# Shaping a nanobody against an EthD domain protein

A leucine sits on a helix of our target, an EthD domain-containing protein from Agaricales, offering its greasy side chain to a partner. Around it lie more leucines, prolines and aromatic rings, mixed with lysines and an arginine.

Here is the target: MSLRQDRVRILAFIKKVDSVSKEEFSRYWVEDHSKIFMSMAIAKTNLLKYEQAHTNDAICKVFEGMGMHPPPWDGMATFEAESYEKIFAVFKDEEYLKIVLPDELKFIDRPNCKMLPLDLAPILDRETTE

And here is our starting nanobody: QVQLQESGGGLEQPGGSLRLSCATSGVFSDKNLTGWYRQAPGKQRELVATFITDDTIYYADFVEGRFTISRDNAKNTVYLQMNGLRPEDTAVYYCHAWILLDDSVFFQDYWGQGTQVTVSS

Backbone model:
């Protein structure tokens, strides 16, 4: 097994703004923002995967009761493409800057978000049935 | 290398006005976000207003038309004109630049040292 050479991943760690509840953050992100993000032609062309992971507050509370301290992220976004350049182009695009980024500022605390470039080694990857 | 220096904070009465200035060093373009955040004691830092492009500005809802962001590109300076000040506007105001580097996806955050705005009750 080796690291994949056919795609790369960037993982974005997302913090919500204080003025929005976690419930409204998650609803807006999946129901409204996702459509705005996917309206970008370059996202459709360049990305192999765009996935939102929403932090599960109930399970985080269970972890805290066990003495664990989950990181304070409200969610994570996965972006995969054939190269980092293809992911970079999405976030440099004029539609991103003029349409998508203003929408993010409504519910995402952008200065406290982080991005992490990743290489992948699939060790176990089972497909679900139908 | 970008450096940010705020000035113009101070003590004001309710309904008063202040103009904050942020002198910037470095290259600015219409792809860079430059604007203002604030932080009151015990609260999270929050966005006040920012340029997204030369023609696109974002204002937080709490601004309610009272503040105006502007810039002078020849002087590399961003301004926040604050009118109708309220005690709730008391905070440290930070100039912020969020710069998209041409050769990476990573935005680089740059923060000033902050300038105190105090609105008496």
């Amino acid at each position: 097994m080796s690291l994949r050479q056919d795609r790369v991943r960037i993982l974005a760690f997302i913090k919500k703004v204080d003025s929005v509840s976690k419930e409204e953050f998650s609803r807006y992100w999946v129901e409204d923002h996702s459509k705005i993000f996917m309206s970008m032609a370059i996202a459709k062309t360049n990305l192999l995967k765009y996935e939102q992971a929403h932090t599960n507050d109930a399970i985080c509370k269970v972890f805290e009761g066990m003495g664990m301290h989950p990181p304070p992220w409200d969610g994570m976004a996965t972006f995969e493409a054939e190269s980092y350049e293809k992911i970079f182009a999405v976030f440099k695009d004029e539609e991103y800057l003029k349409i998508v980024l203003p929408d993010e500022l409504k519910f995402i605390d952008r200065p406290n978000c982080k991005m992490l470039p990743l290489d992948l080694a699939p060790i176990l990857d089972r497909e679900t049935t139908e | 290398q970008v450096q940010l220096q705020e000035s113009g904070g101070g003590l004001e009465q309710p309904g008063g006005s202040l103009r904050l200035s942020c002198a910037t060093s470095g290259v600015f373009s219409d792809k860079n976000l430059t604007g203002w955040y604030r932080q009151a004691p015990g609260k999270q830092r929050e966005l006040v207003a920012t340029f997204i492009t030369d023609d696109t500005i974002y204002y937080a809802d709490f601004v309610e038309g009272r503040f105006t962001i502007s810039r002078d590109n020849a002087k590399n300076t961003v301004y926040l004109q604050m009118n109708g000040l309220r005690p709730e506007d008391t905070a440290v105001y930070y100039c912020h630049a969020w710069i998209l580097l041409d050769d990476s996806v990573f935005f680089q955050d740059y923060w000033g040292q902050g300038t105190q705005v105090t609105v008496s009750s």

Every complex we discuss is a computed model, and every binding outcome is a prediction drawn from such models, not a measurement. Numbering runs sequentially along each chain, without an antibody scheme.

That leucine is target Leu101, and the binder meets it with Leu33 from CDR1 and Trp98 from CDR3. CDR2 lies against target Leu97, Lys98 and Leu105, while CDR3 also reaches target Phe88 and Lys92. Each step makes a swap or two in the working design, our best so far.

## Tyr58→Trp

We begin in CDR2 with Tyr58→Trp, which is predicted to be neutral. The tyrosine rests against target Leu105. Tryptophan keeps that contact, leans on target Pro102 and donates a hydrogen bond to its backbone. The extra contacts bring no evident advantage, so Tyr58 stays.

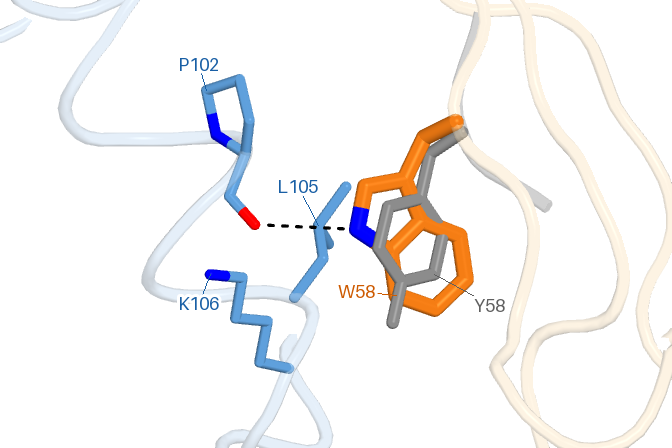
Tyr58→Trp beside target Pro102, Leu105 and Lys106, with the old side chain in gray, the new one in orange and target residues in blue. Dashes in these pictures mark polar contacts in a single prediction; a bond that most other predictions lack is treated as absent in the text.

## Leu100→His

In CDR3, Leu100→His comes out behind in the prediction. Leucine lies against target Lys92, whereas histidine cannot be placed reliably. A lysine has a long hydrocarbon stem beneath its charge, and that stem plausibly suits leucine better than a polar ring. We keep Leu100.

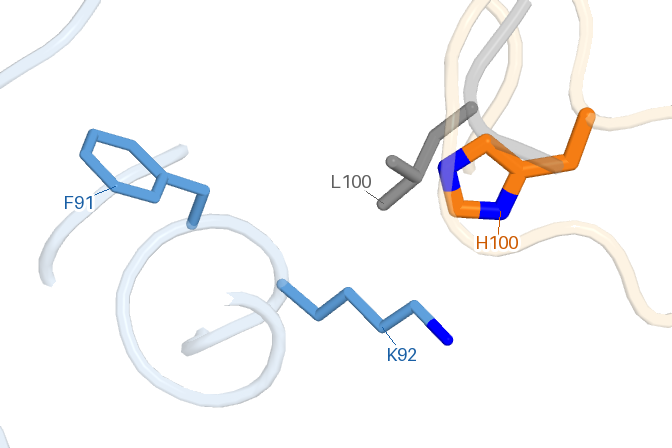
Leu100→His near target Phe91 and Lys92.

## Asp102→Gly

Further along CDR3, Asp102→Gly is predicted to be neutral. The aspartate's backbone forms a hydrogen bond with target Lys92, while glycine makes no lasting contact. That bond seems dispensable here, and the working design is unchanged.

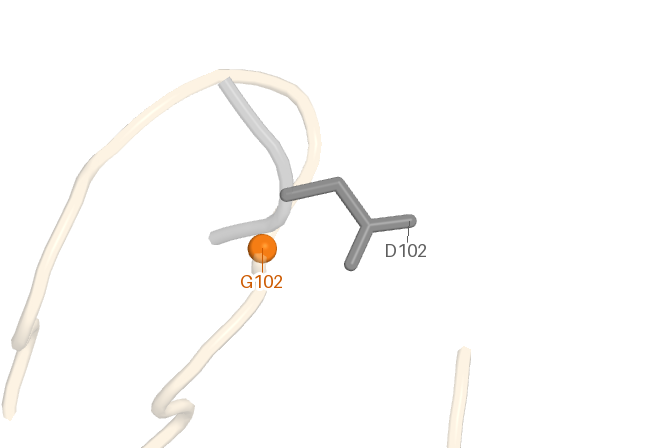
Asp102→Gly, with the old binder laid onto the new pose and no target residue near enough to draw.

## Asp102→Ser/Phe106→Ile

The CDR3 pair Asp102→Ser/Phe106→Ile comes out level in the prediction. Serine preserves the backbone bond to target Lys92, which needs no particular side chain. Phe106 lies on target Met115 and Pro117, whereas isoleucine only grazes target Phe88 and Met115. The thinner packing has no clear cost in this pairing, but neither swap is carried forward.

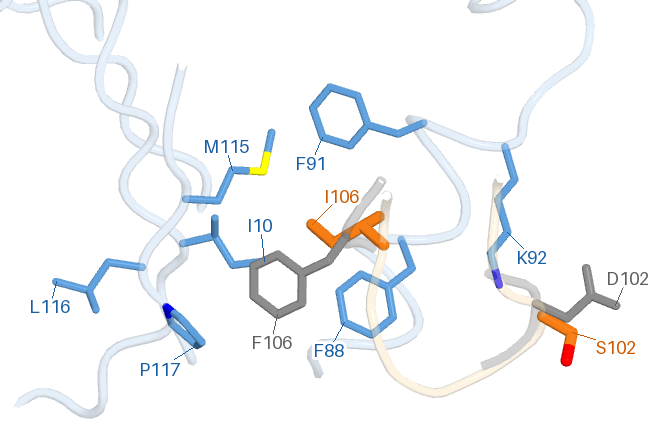
Asp102→Ser/Phe106→Ile among target residues including Phe88, Lys92, Met115 and Pro117.

## Thr53→Leu

Back in CDR2, Thr53→Leu is predicted to be beneficial. Threonine touches only target Lys98, while leucine spans both Lys98 and its neighbor Leu97. Replacing a small polar side chain with hydrocarbon probably covers this nonpolar patch better. Leu53 enters the working design.

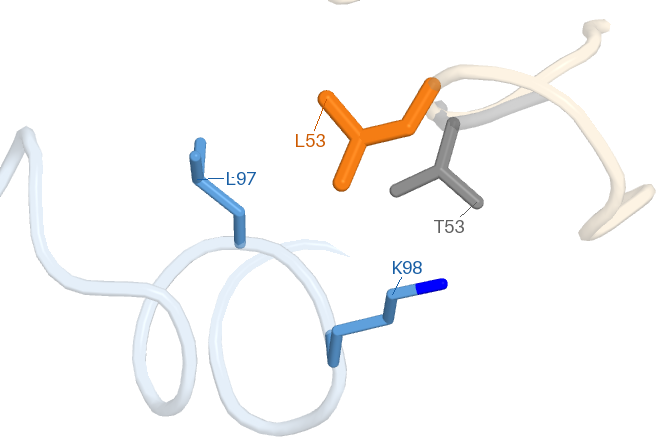
Thr53→Leu against target Leu97 and Lys98.

## Val105→Pro

With Val105→Pro in CDR3, the design comes out ahead in the prediction. Proline keeps valine's contact with target Phe88 and adds a backbone hydrogen bond to target Lys92. Binder Phe106 now reaches Phe88 too, and binder Trp98 gains packing against target Leu97 and Leu101. Proline restricts the backbone, so it may favor a loop shape that fits this surface. We carry it forward.

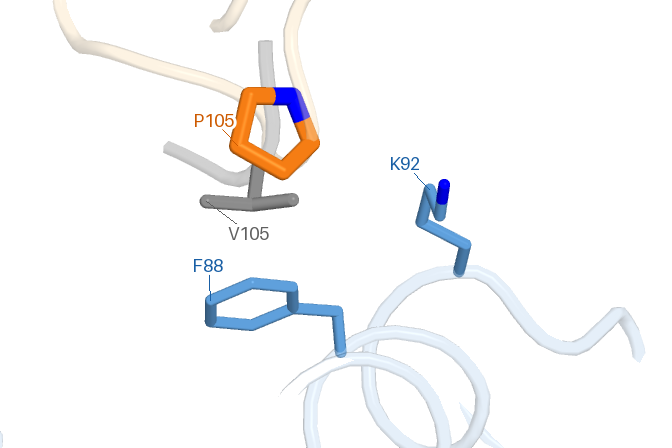
Val105→Pro beside target Phe88 and Lys92.

## Pro105→Asp

At the same position, Pro105→Asp is predicted to be deleterious. Aspartate retains both the contact with target Phe88 and the backbone bond to Lys92, although elsewhere binder Asp109 leaves target Pro111. The local contacts do not explain the result. One possibility is the cost of stripping water from a carboxylate beside an aromatic ring. Pro105 remains.

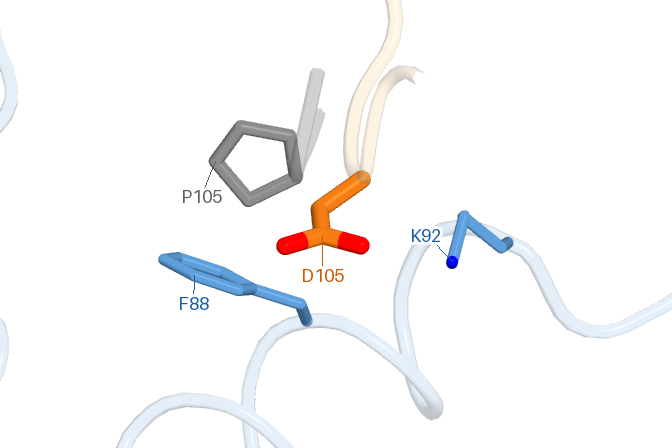
Pro105→Asp beside target Phe88 and Lys92.

## Leu53→Val/Phe107→Tyr

Changing CDR2 and CDR3 together, Leu53→Val/Phe107→Tyr comes out ahead in the prediction. Valine covers target Leu97 and Lys98 as leucine does. Tyrosine keeps phenylalanine's contact with target Lys92 and extends to Leu97.

Other contacts shift as well. Binder Asp54 forms a salt bridge with target Lys98, binder Lys31 meets target Leu97, and binder Trp98 reaches target Arg110, while binder Ile52 lets go of target Leu105. This step alone cannot divide the credit between the swaps, and both join the working design.

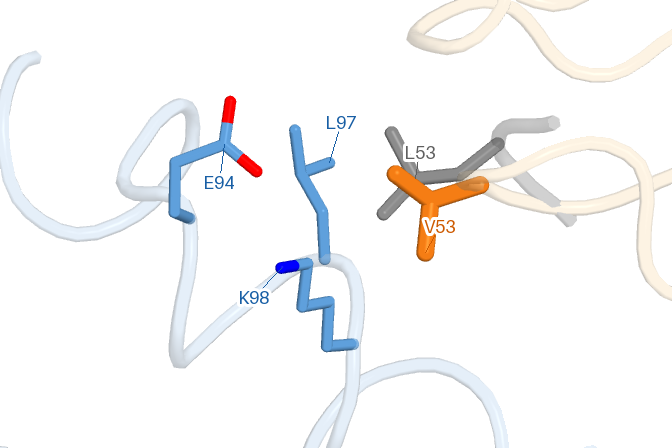
Leu53→Val near target Glu94, Leu97 and Lys98.

## Ser104→Glu

The CDR3 swap Ser104→Glu is predicted to be neutral. Serine has no stable partner on the target, and glutamate merely brushes target Lys92. Opposite charges can be neighbors without forming a salt bridge, especially where water competes for both. We stay with serine.

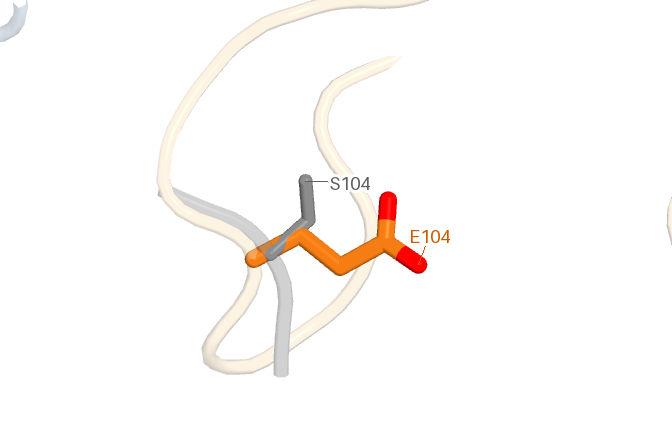
Ser104→Glu, with no target residue close enough to appear.

## Tyr58→Lys/Tyr107→Val

Next, Tyr58→Lys/Tyr107→Val, in CDR2 and CDR3, comes out far behind in the prediction. In the working design, Tyr58 covers target Leu105 and Tyr107 bridges target Lys92 and Leu97. Neither replacement has a well-defined position in the model. Losing two broad rings probably removes useful packing, and a new positive charge may sit poorly on a lysine-rich surface. We cannot tell which swap matters more, and both tyrosines stay.

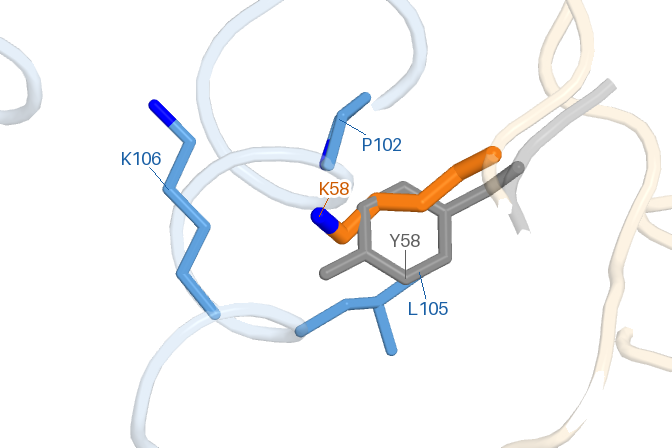
Tyr58→Lys near target Pro102, Leu105 and Lys106.

## Pro105→Ile

Returning to CDR3, we find that Pro105→Ile comes out even in the prediction. Isoleucine holds the contact with target Phe88 and the backbone bond to Lys92. Binder Tyr58 gains target Lys106 and binder Phe106 gains target Phe91, but binder Tyr107 loses both its partners, so the changes may offset one another.

Proline's ring is apparently not essential, then. What proline and isoleucine share is a nonpolar side chain together with the backbone bond, whereas valine and aspartate each offer only one of these. We retain proline.

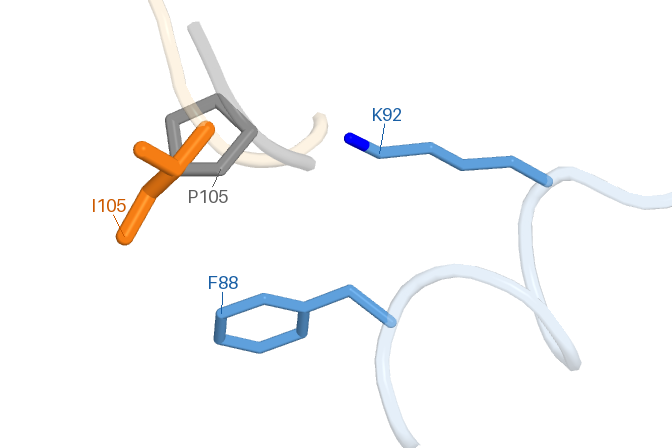
Pro105→Ile beside target Phe88 and Lys92.

## Val53→Leu

Restoring leucine in CDR2 with Val53→Leu is predicted to be deleterious. Either side chain touches target Leu97 and Lys98. With leucine, however, binder Asp54 loses its salt bridge to Lys98 and binder Lys31 leaves Leu97, while binder Ile52 regains target Leu105.

Because Tyr107 is held constant, this step isolates a contribution from valine. Its compact shape seems to let its neighbors settle against the helix, and Val53 stays.

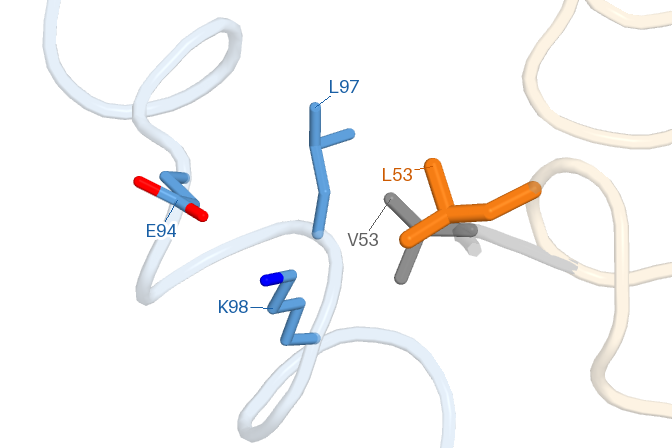
Val53→Leu near target Glu94, Leu97 and Lys98.

## Leu33→Pro/Phe106→Ser

Across CDR1 and CDR3, Leu33→Pro/Phe106→Ser comes out behind in the prediction. Leu33 sits against target Leu101 and Phe106 against target Phe88, and their smaller replacements scarcely reach those partners. Binder Ile52, Tyr58 and Trp98 pick up target Leu101, Lys106 and Tyr96, respectively, while binder Lys31 and Asp109 lose target Leu97 and Pro111. The new contacts apparently fail to make up for the lost packing, and proline may also strain the backbone. Neither swap can be blamed alone, and neither is kept.

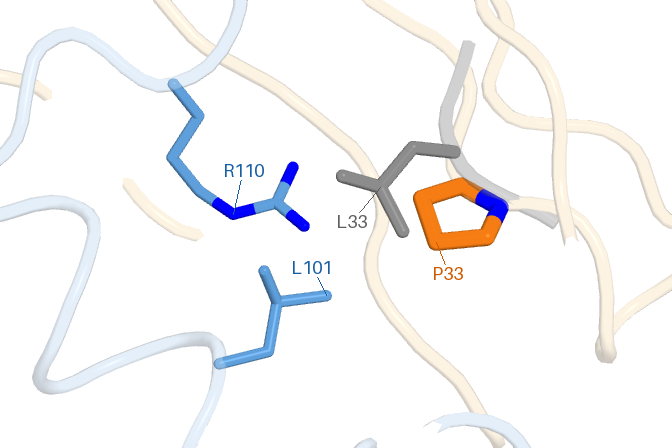
Leu33→Pro near target Leu101 and Arg110.

## Leu33→Met

A single swap at that CDR1 position, Leu33→Met, is predicted to be neutral. Methionine takes over leucine's contact with target Leu101, as we might expect from a nonpolar side chain of similar size. The working design keeps Leu33.

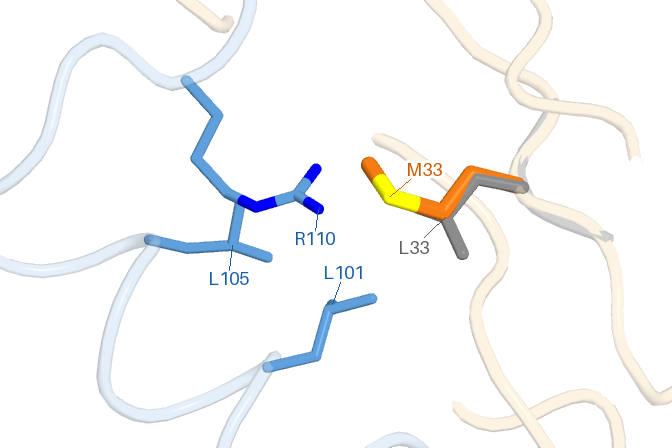
Leu33→Met among target Leu101, Leu105 and Arg110.

## Tyr58→Phe/Trp98→Leu

In CDR2 and CDR3, the combination Tyr58→Phe/Trp98→Leu is predicted to be deleterious. Phenylalanine keeps target Leu105 and adds Lys106. Trp98 spreads over target Leu97, Leu101 and Arg110, whereas leucine only skims the latter two. Binder Lys31 also loses target Leu97, and binder Pro105 loses its backbone bond to target Lys92. The missing tryptophan ring is the likelier cause, though the swaps are not tested separately. We keep neither.

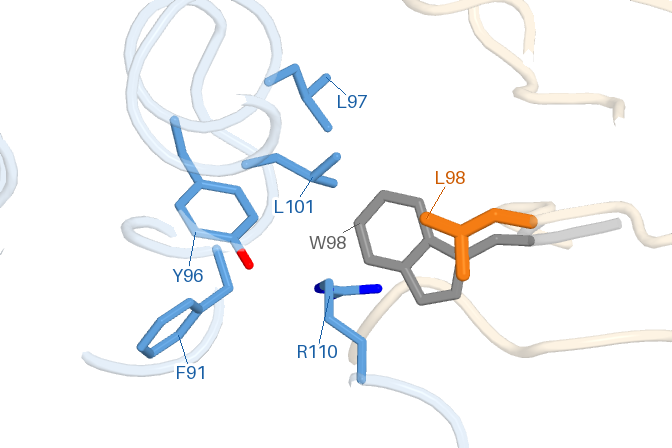
Trp98→Leu among target Phe91, Tyr96, Leu97, Leu101 and Arg110.

## Thr53→Val/Val105→Pro/Phe107→Tyr

The best design overall carries Thr53→Val/Val105→Pro/Phe107→Tyr. It comes out far ahead of the starting nanobody in the prediction, and its interface is modeled with confidence.

Its sequence is: QVQLQESGGGLEQPGGSLRLSCATSGVFSDKNLTGWYRQAPGKQRELVATFIVDDTIYYADFVEGRFTISRDNAKNTVYLQMNGLRPEDTAVYYCHAWILLDDSPFYQDYWGQGTQVTVSS

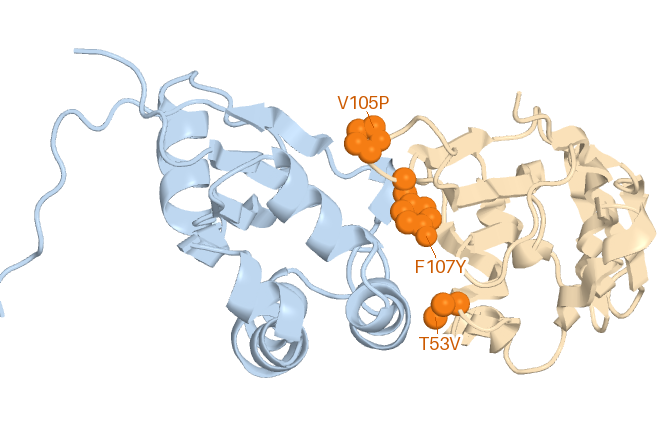
The final complex, with the target in pale blue, the binder in pale orange and the side chains that differ from the start as orange spheres.

So what does this target want from a binder? The predictions favor nonpolar cover for its helical leucines, Leu97, Leu101 and Leu105. On the binder, that means leucine or methionine at 33, a broad tryptophan at 98, and aromatic rings at 58 and 107, although the evidence for 98 and 107 comes from paired swaps. At binder position 53 they favor compact valine, which accompanies a salt bridge from Asp54 to target Lys98.

Around target Phe88 and Lys92, they favor leucine at binder position 100 and proline or isoleucine at 105, with a backbone bond to the lysine. Binder positions 102 and 104 tolerate the swaps tried. Framework Tyr37 and Trp111 rest on target Pro111, but their importance is untested.

The predictions argue against histidine at binder position 100, aspartate at 105, and combinations that trade the binder's contacting rings for smaller or charged side chains. They also show that an added contact need not improve a design, so we judge each swap by what happens to its neighbors as well.